Side-chain replacements in an antibody against a STAS domain protein

The target was a STAS domain-containing protein from Thalassotalea euphylliae: MSTSSAILNVAHGKFQLAIEDDILSIVLRGEANEQSAAKYIDCVATQVNKLSHKPFGILIDTSGFRGATPGAFEVSNRYNKQLLNMPSFAGKAVVCSPSTSAIYNISVAQQQHAQQQVEQGLQKQFNDTASASQWLRQQIIERY

The starting antibody Fv, numbered sequentially along each chain, was: VH: QVQLQQSGAELVRPGTSVKISCKASGYNLTFALIGWVKQRPGHGLEWIGDIELKNLRKNYNEKFKGKATLTADTSSSTAYMQLSSLTSEDSAVYFCATEYRGNMYWGQGTTLTVSS VL: DIQMTQSSSSFSVSLGDRTTITCKASEDVYLMVAWFQQKPGNAPRLLISGADNLQTGVPSRFSGSGSGKDYTLSITSLQTEDVATYYCQQYFDPPRTFGGGTKLEIK

Predicted complex (target, then binder):
Amino acid sequence: MSTSSAILNVAHGKFQLAIEDDILSIVLRGEANEQSAAKYIDCVATQVNKLSHKPFGILIDTSGFRGATPGAFEVSNRYNKQLLNMPSFAGKAVVCSPSTSAIYNISVAQQQHAQQQVEQGLQKQFNDTASASQWLRQQIIERY
Amino acid sequence: QVQLQQSGAELVRPGTSVKISCKASGYNLTFALIGWVKQRPGHGLEWIGDIELKNLRKNYNEKFKGKATLTADTSSSTAYMQLSSLTSEDSAVYFCATEYRGNMYWGQGTTLTVSS
Amino acid sequence: DIQMTQSSSSFSVSLGDRTTITCKASEDVYLMVAWFQQKPGNAPRLLISGADNLQTGVPSRFSGSGSGKDYTLSITSLQTEDVATYYCQQYFDPPRTFGGGTKLEIK
């Protein structure tokens, strides 16, 4: 049963956020620049603040994502690396299409926090939303 | 009831080491994150580091790397902090703390006195 | 490290008055701010997490607010049991850091 949904559109339509149960679901579209990344992180932080008193997961659908400027990556990386310091953070599932899987792998190789999250079992790649959600629910249950 | 029980006060000489324990009980300890805080008389609070009991993942305040070593025994639900090469600057009250279901729980504190 | 600055080390306040304690972070901390109360001889007590989330069992006269770098703890209708030292803490970027503390005293 869905208990709430938060769908946030930036003027350029770059992302959507929704909460279902204990999962923050994110859809990324198009390219991100510093301005859109800053807005994105403000929105994400607000939603995470609502979830972080209990175990929670993050699901990111990148199938429509085409990349980000270096400045956009820097803005988002600063926030994302702090997820390791939240005891309630249970994991992050990244849904890739065939075309975005290579981008994801390069991104992980270039970002120390992402490498650490993968190594610690806190981040994992998936080909579809259903498998990603199932994995996240398991991670959340294990932290209860 | 969530409880953190710390080992008792220590009076030790400079140059030695001490190991403070923090036994956790009363909740699901598999993913417990146990943090450590230093408080000197008349000073504020300093976060030393934390350790997750399941994965033994650790984060240290850089200021305390080399001074503090965090360990844990998952089977006894006990976290440990070892302080090495003790000086008078290490005299303080040390707390352990944990977060569970949005609440924070603290040990009673362990007073360490380093005296020649 | 992110520094947390509490500009006043102490306040003298009358019973029943409102007071606020402010905390400024050296960088944005994205609402990841906690407020603690500590009385002599005791461990700190968490009052507020996430800038404005009041903890269970904490009286409603306590509240928190803020965003970006600037955060406040408000106490309305001050009671004698509120005499304590109050610390803010950021938990956004390791290491977690505390403000220097603000001691509330009764006039």

All structures and outcomes described here were predicted by computer and assessed at the binding interface, with nothing measured experimentally.

The first mutant carried heavy L33F, replacing a CDR-H1 leucine that rested against target Pro87. The modelled interface improved, and this became the baseline, the design that later mutants built on and had to beat. Phenylalanine kept the proline contact and also reached target Asn85, while heavy Arg57 gained contacts with target Leu84 and Asn85. The broader ring probably covered this patch more fully.

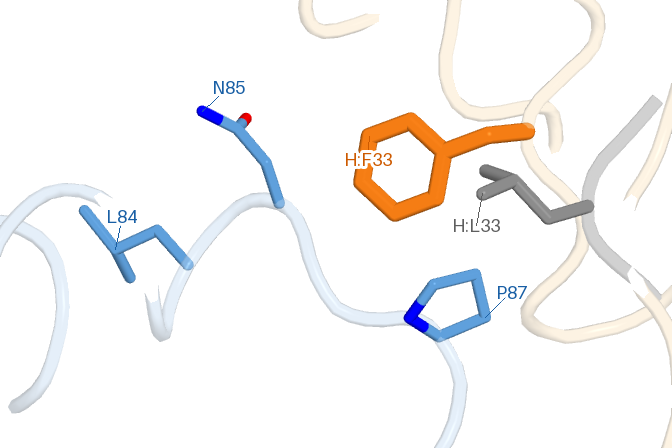
Heavy L33F beside target Leu84, Asn85 and Pro87, with the old side chain in gray, the new one in orange and target residues in blue. The close-ups each come from a single predicted structure, whose polar contacts are dashed; a bond that most other predictions lack is treated as absent in the text.

Heavy R101M changed a CDR-H3 arginine that only grazed target His53, Lys54 and Tyr144. The mutant was superior by the score and was carried forward. Methionine settled against target Lys54, Pro55 and Tyr144, and heavy Asn28 gained contacts with target Glu142 and Tyr144. A neutral, flexible side chain may have suited these rings better, while removing a positive charge from beside the lysine.

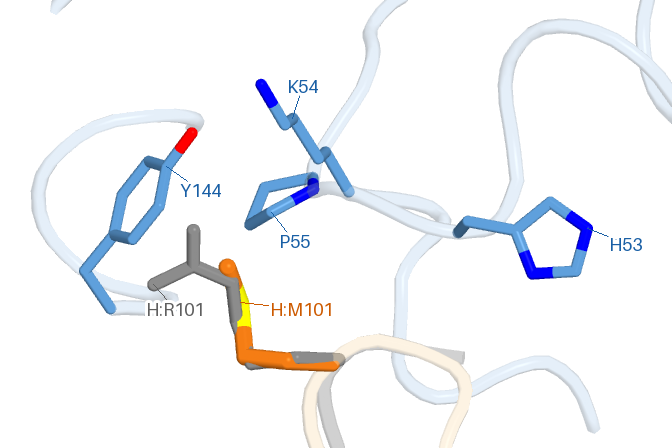
Heavy R101M with target His53, Lys54, Pro55 and Tyr144.

In CDR-H2, heavy R57Y replaced an arginine that lay against target Leu84 and hydrogen-bonded to its backbone and to target Asn85. By the model, this mutant was less likely to bind, so arginine stayed. Tyrosine formed a hydrogen bond to target Gln116 instead, apparently a poor trade for the arginine's hold on two neighbouring residues.

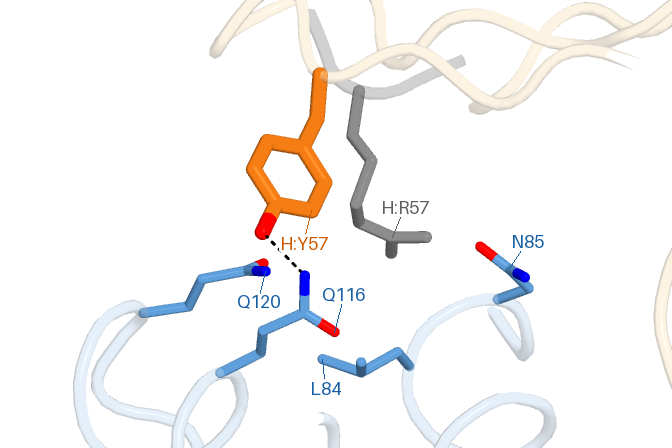
Heavy R57Y with target Leu84, Asn85, Gln116 and Gln120.

Light D93E lengthened a CDR-L3 aspartate that formed salt bridges with target Arg78 and Lys81. The modelled interface improved, and the replacement joined the baseline. Glutamate kept only the Arg78 bridge but also leaned against target Gln82. Nearby, light Tyr30 traded target Asp42 for Tyr79, and light Met32 traded target Gln82 for Met86. The extra methylene may have preserved the charge pairing while letting these neighbours find more hydrophobic partners.

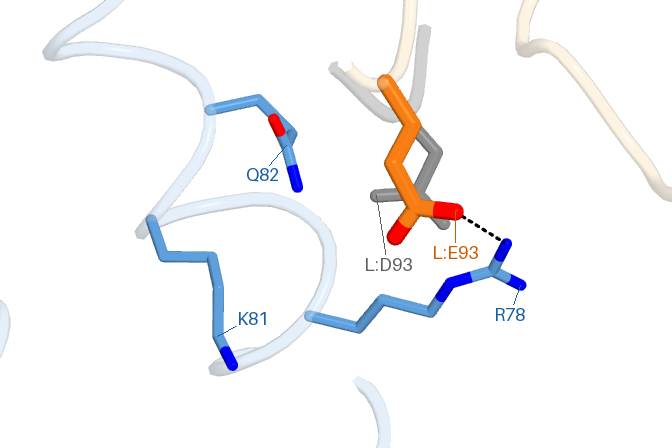
Light D93E with target Arg78, Lys81 and Gln82.

Heavy M101H exchanged the methionine lying against target Lys54, Pro55 and Tyr144 for histidine. The score was essentially unchanged, and methionine was retained. Histidine held on to Pro55 and Tyr144, although the Lys54 contact disappeared, as did links from heavy Asn28 to target Arg143 and from light Pro94 to target Asn85. This suggested that covering the two rings with a largely neutral side chain was what mattered here.

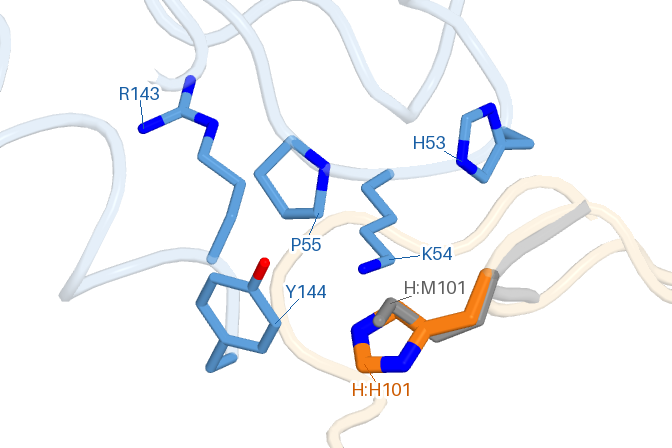
Heavy M101H with target His53, Lys54, Pro55, Arg143 and Tyr144.

Light F92I replaced a CDR-L3 phenylalanine nestled against Arg78, Tyr79 and Gln82 on a target helix. The mutant was inferior by the score and was dropped. Isoleucine still touched Tyr79 and Gln82 but missed Arg78, and light Tyr30 lost its own contact with target Tyr79. Hydrophobicity alone seemed insufficient, perhaps because a branched side chain cannot spread along the helix as a flat ring does.

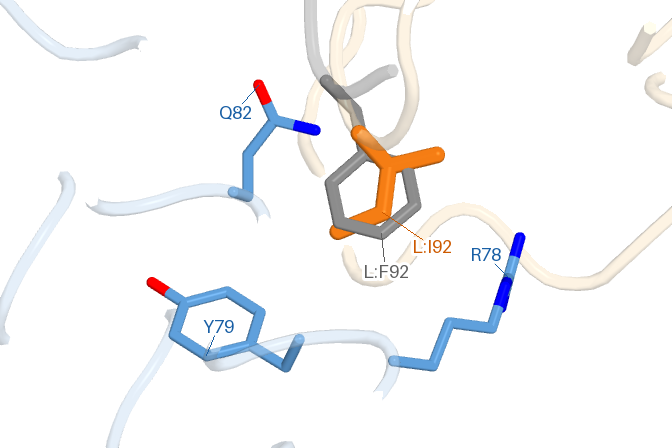
Light F92I with target Arg78, Tyr79 and Gln82.

Heavy F31V shortened a CDR-H1 residue that rested on target Arg143. By the model, binding was about as likely as before, and the baseline stood. Valine still reached Arg143, though light Pro94 lost touch with target Asn85. The arginine contact apparently did not require an aromatic ring.

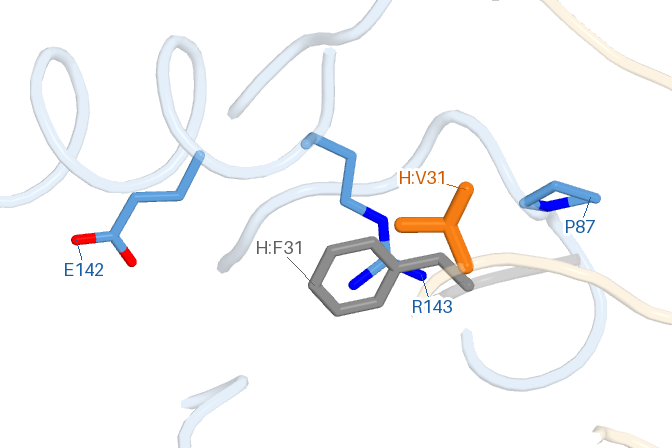
Heavy F31V with target Pro87, Glu142 and Arg143.

In CDR-L1, light Y30K put lysine in place of a tyrosine that covered target Ile41, Ala45 and Tyr79. The mutant scored about level with the baseline and was not adopted. Lysine gave up those contacts for a salt bridge to target Asp42, and light Asn53 gained a hydrogen bond to the backbone of target Asn49. The polar gains seemed to balance the lost hydrophobic packing.

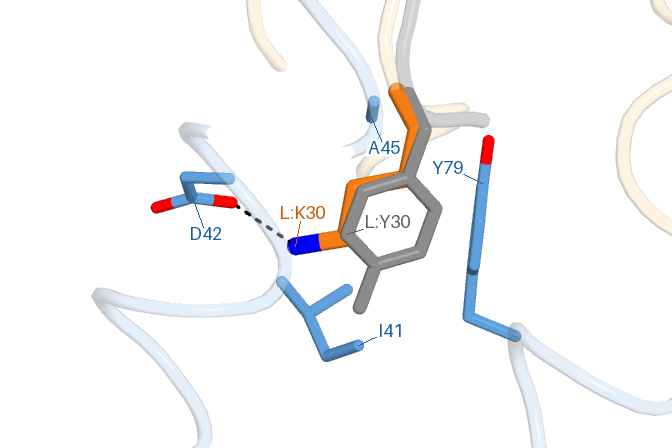
Light Y30K with target Ile41, Asp42, Ala45 and Tyr79.

Heavy F31Y/light N53R changed both the phenylalanine against target Arg143 and a CDR-L2 asparagine that only brushed target Asn49. This mutant was more likely to bind, by the model, and both replacements entered the baseline. Heavy Tyr31 kept the Arg143 contact and added packing and a hydrogen bond with target Glu142. Light Arg53 hydrogen-bonded to the backbone of target Asn49 and lay against target His53, while light Leu31 also met Asn49. The added hydroxyl and the arginine's reach were both plausible contributors, but neither replacement was tested alone.

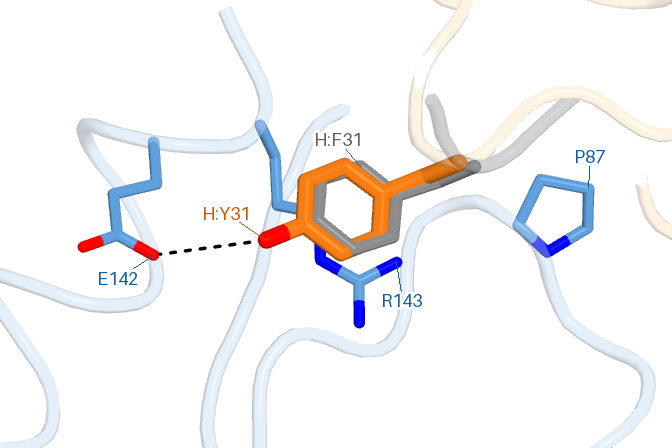
Heavy F31Y with target Pro87, Glu142 and Arg143.

Heavy Y100K/M101H altered adjacent CDR-H3 residues: a tyrosine in faint contact with target Arg143 and Tyr144, and the methionine against target Lys54, Pro55 and Tyr144. The modelled interface was of much the same quality, so neither replacement was kept. Lysine merely skimmed Tyr144, and histidine again covered Pro55 and Tyr144. Heavy Tyr27 gained a contact with target Tyr144, while at target Asn85 a hydrogen bond from light Arg96 appeared and the light Pro94 contact vanished. Heavy position 100 was probably too peripheral for this change to matter much.

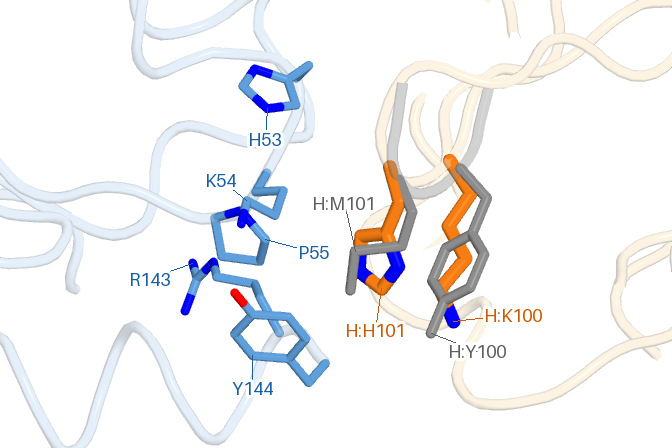
Heavy Y100K/M101H with target His53, Lys54, Pro55, Arg143 and Tyr144.

Light F92D placed an aspartate where phenylalanine met target Arg78, Tyr79 and Gln82. The modelled interface deteriorated sharply, and phenylalanine stayed. Aspartate made a salt bridge to Arg78 and a hydrogen bond to Gln82, but the ring's packing was gone. Light Tyr30 also lost target Ile41 and Tyr79, and light Glu93 lost target Gln82. The new polar bonds probably could not repay that loss, especially given the cost of drawing a charged group out of water.

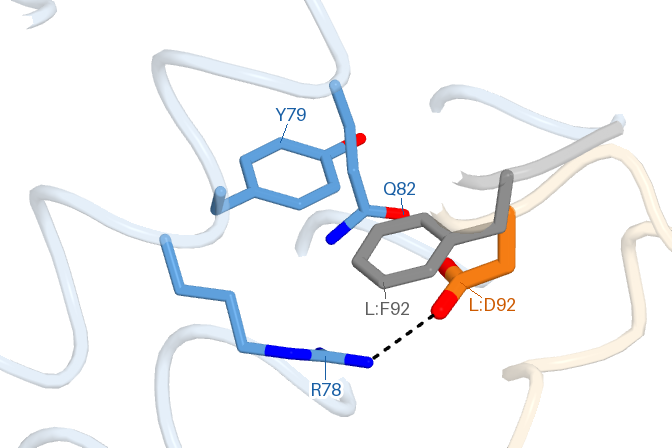
Light F92D with target Arg78, Tyr79 and Gln82.

Heavy F33D/light L31N made two hydrophobic residues polar: the phenylalanine over target Asn85 and Pro87, and the leucine beside target Asn49. The mutant was far inferior by the score and was discarded. The model could not place the antibody reliably, leaving no new contacts to interpret. Losing the ring was a plausible cause, given the earlier gain from heavy L33F, but the light replacement could also have contributed.

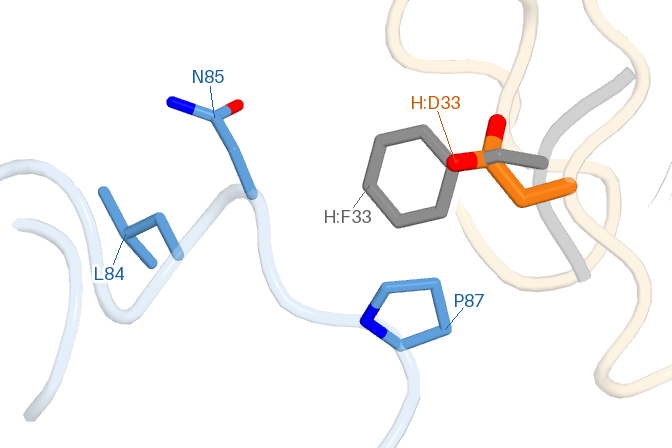
Heavy F33D laid onto the baseline's pose, with target Leu84, Asn85 and Pro87.

Light G50V added a side chain to a CDR-L2 glycine whose backbone hydrogen-bonded to target Asn49. The model rated the mutant less likely to bind, and glycine remained. Valine touched Asn49 without that hydrogen bond. Light Leu31, Arg53 and Tyr30 lost their contacts with target Asn49, His53 and Tyr79, respectively, although light Tyr30 and Pro94 found new ones. The added bulk probably nudged a closely fitted region out of position.

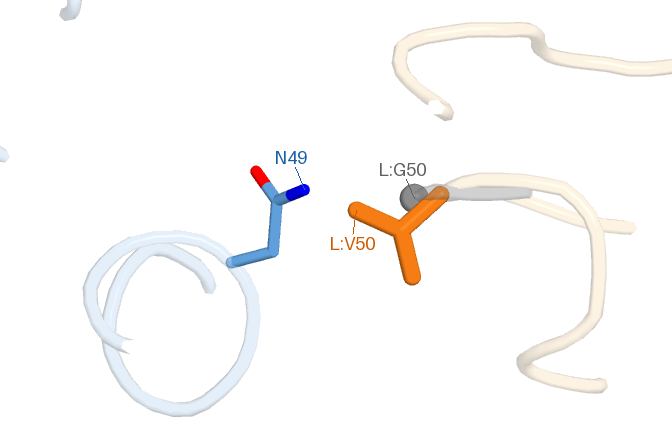
Light G50V with target Asn49.

Heavy F33T/light F92Y replaced two phenylalanines, the heavy one against target Asn85 and Pro87 and the light one against target Arg78, Tyr79 and Gln82. By the model, this mutant was much less likely to bind, and the baseline was unchanged. No dependable binding arrangement emerged, so contacts could not explain the result. The smaller threonine, the tyrosine's added hydroxyl or both might have been responsible.

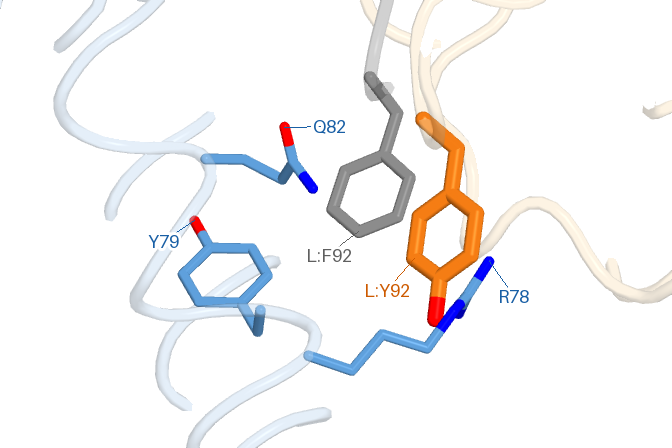
Light F92Y laid onto the baseline's pose, with target Arg78, Tyr79 and Gln82.

Heavy G102S changed a CDR-H3 glycine joined to target His53 by a hydrogen bond between their backbones. The modelled interface deteriorated, and serine was not kept. The hydrogen bond survived, and serine added contact with His53. However, light Tyr30 exchanged target Tyr79 for Asp42, light Leu31 lost target Asn49, and light Glu93 lost target Gln82. Even a small side chain here may have shifted how the light chain sat on the target.

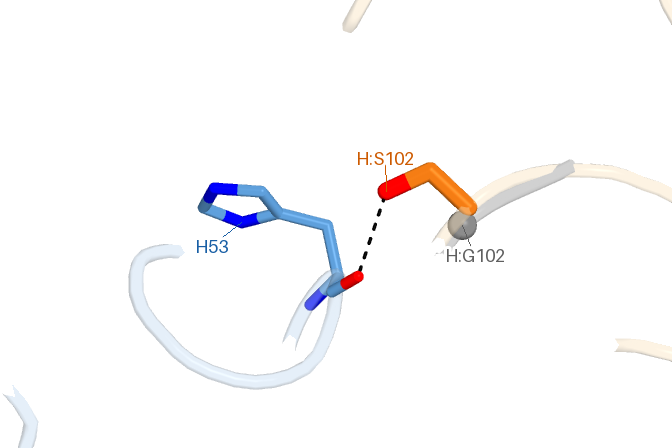
Heavy G102S with target His53.

The best design overall combined heavy F31Y/L33F/R101M with light N53R/D93E. It was far superior to the starting antibody by the score, and its interface was predicted with confidence.

Its sequence was: VH: QVQLQQSGAELVRPGTSVKISCKASGYNLTYAFIGWVKQRPGHGLEWIGDIELKNLRKNYNEKFKGKATLTADTSSSTAYMQLSSLTSEDSAVYFCATEYMGNMYWGQGTTLTVSS VL: DIQMTQSSSSFSVSLGDRTTITCKASEDVYLMVAWFQQKPGNAPRLLISGADRLQTGVPSRFSGSGSGKDYTLSITSLQTEDVATYYCQQYFEPPRTFGGGTKLEIK

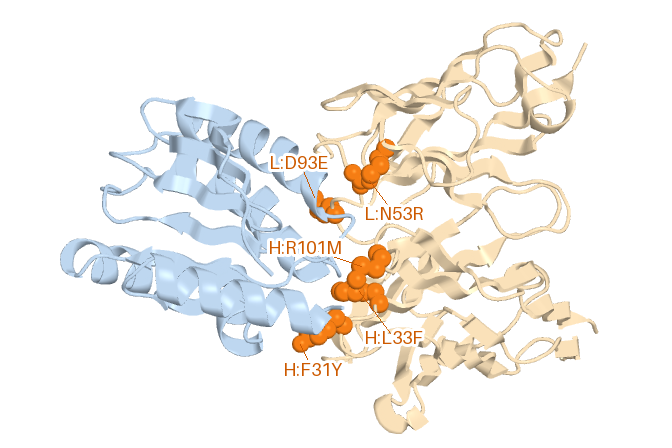
The final complex, with the target in pale blue, the antibody in pale orange and side chains that differ from the start as orange spheres.

Against this target, the predictions favored broad hydrophobic side chains at two sites: phenylalanine at light 92, along target Arg78, Tyr79 and Gln82, and phenylalanine at heavy 33, over target Asn85 and Pro87. At heavy 101, they preferred a neutral side chain covering target Pro55 and Tyr144, with methionine and histidine about equal.

Around those sites, they favored polar side chains with reach: arginine at heavy 57 for target Leu84 and Asn85, and glutamate at light 93 for target Arg78 and Gln82. Heavy Tyr31 and light Arg53 were favored as a pair, adding hydrogen bonds to target Glu142 and Asn49. There was some latitude at light 30, heavy 31 and heavy 100.

The predictions argued against adding side chains to light Gly50 or heavy Gly102, whose backbones bonded directly to the target. Most of all, they argued against trading the central rings for small polar residues, a feature shared by every mutant with a large predicted loss, even the one that gained a salt bridge.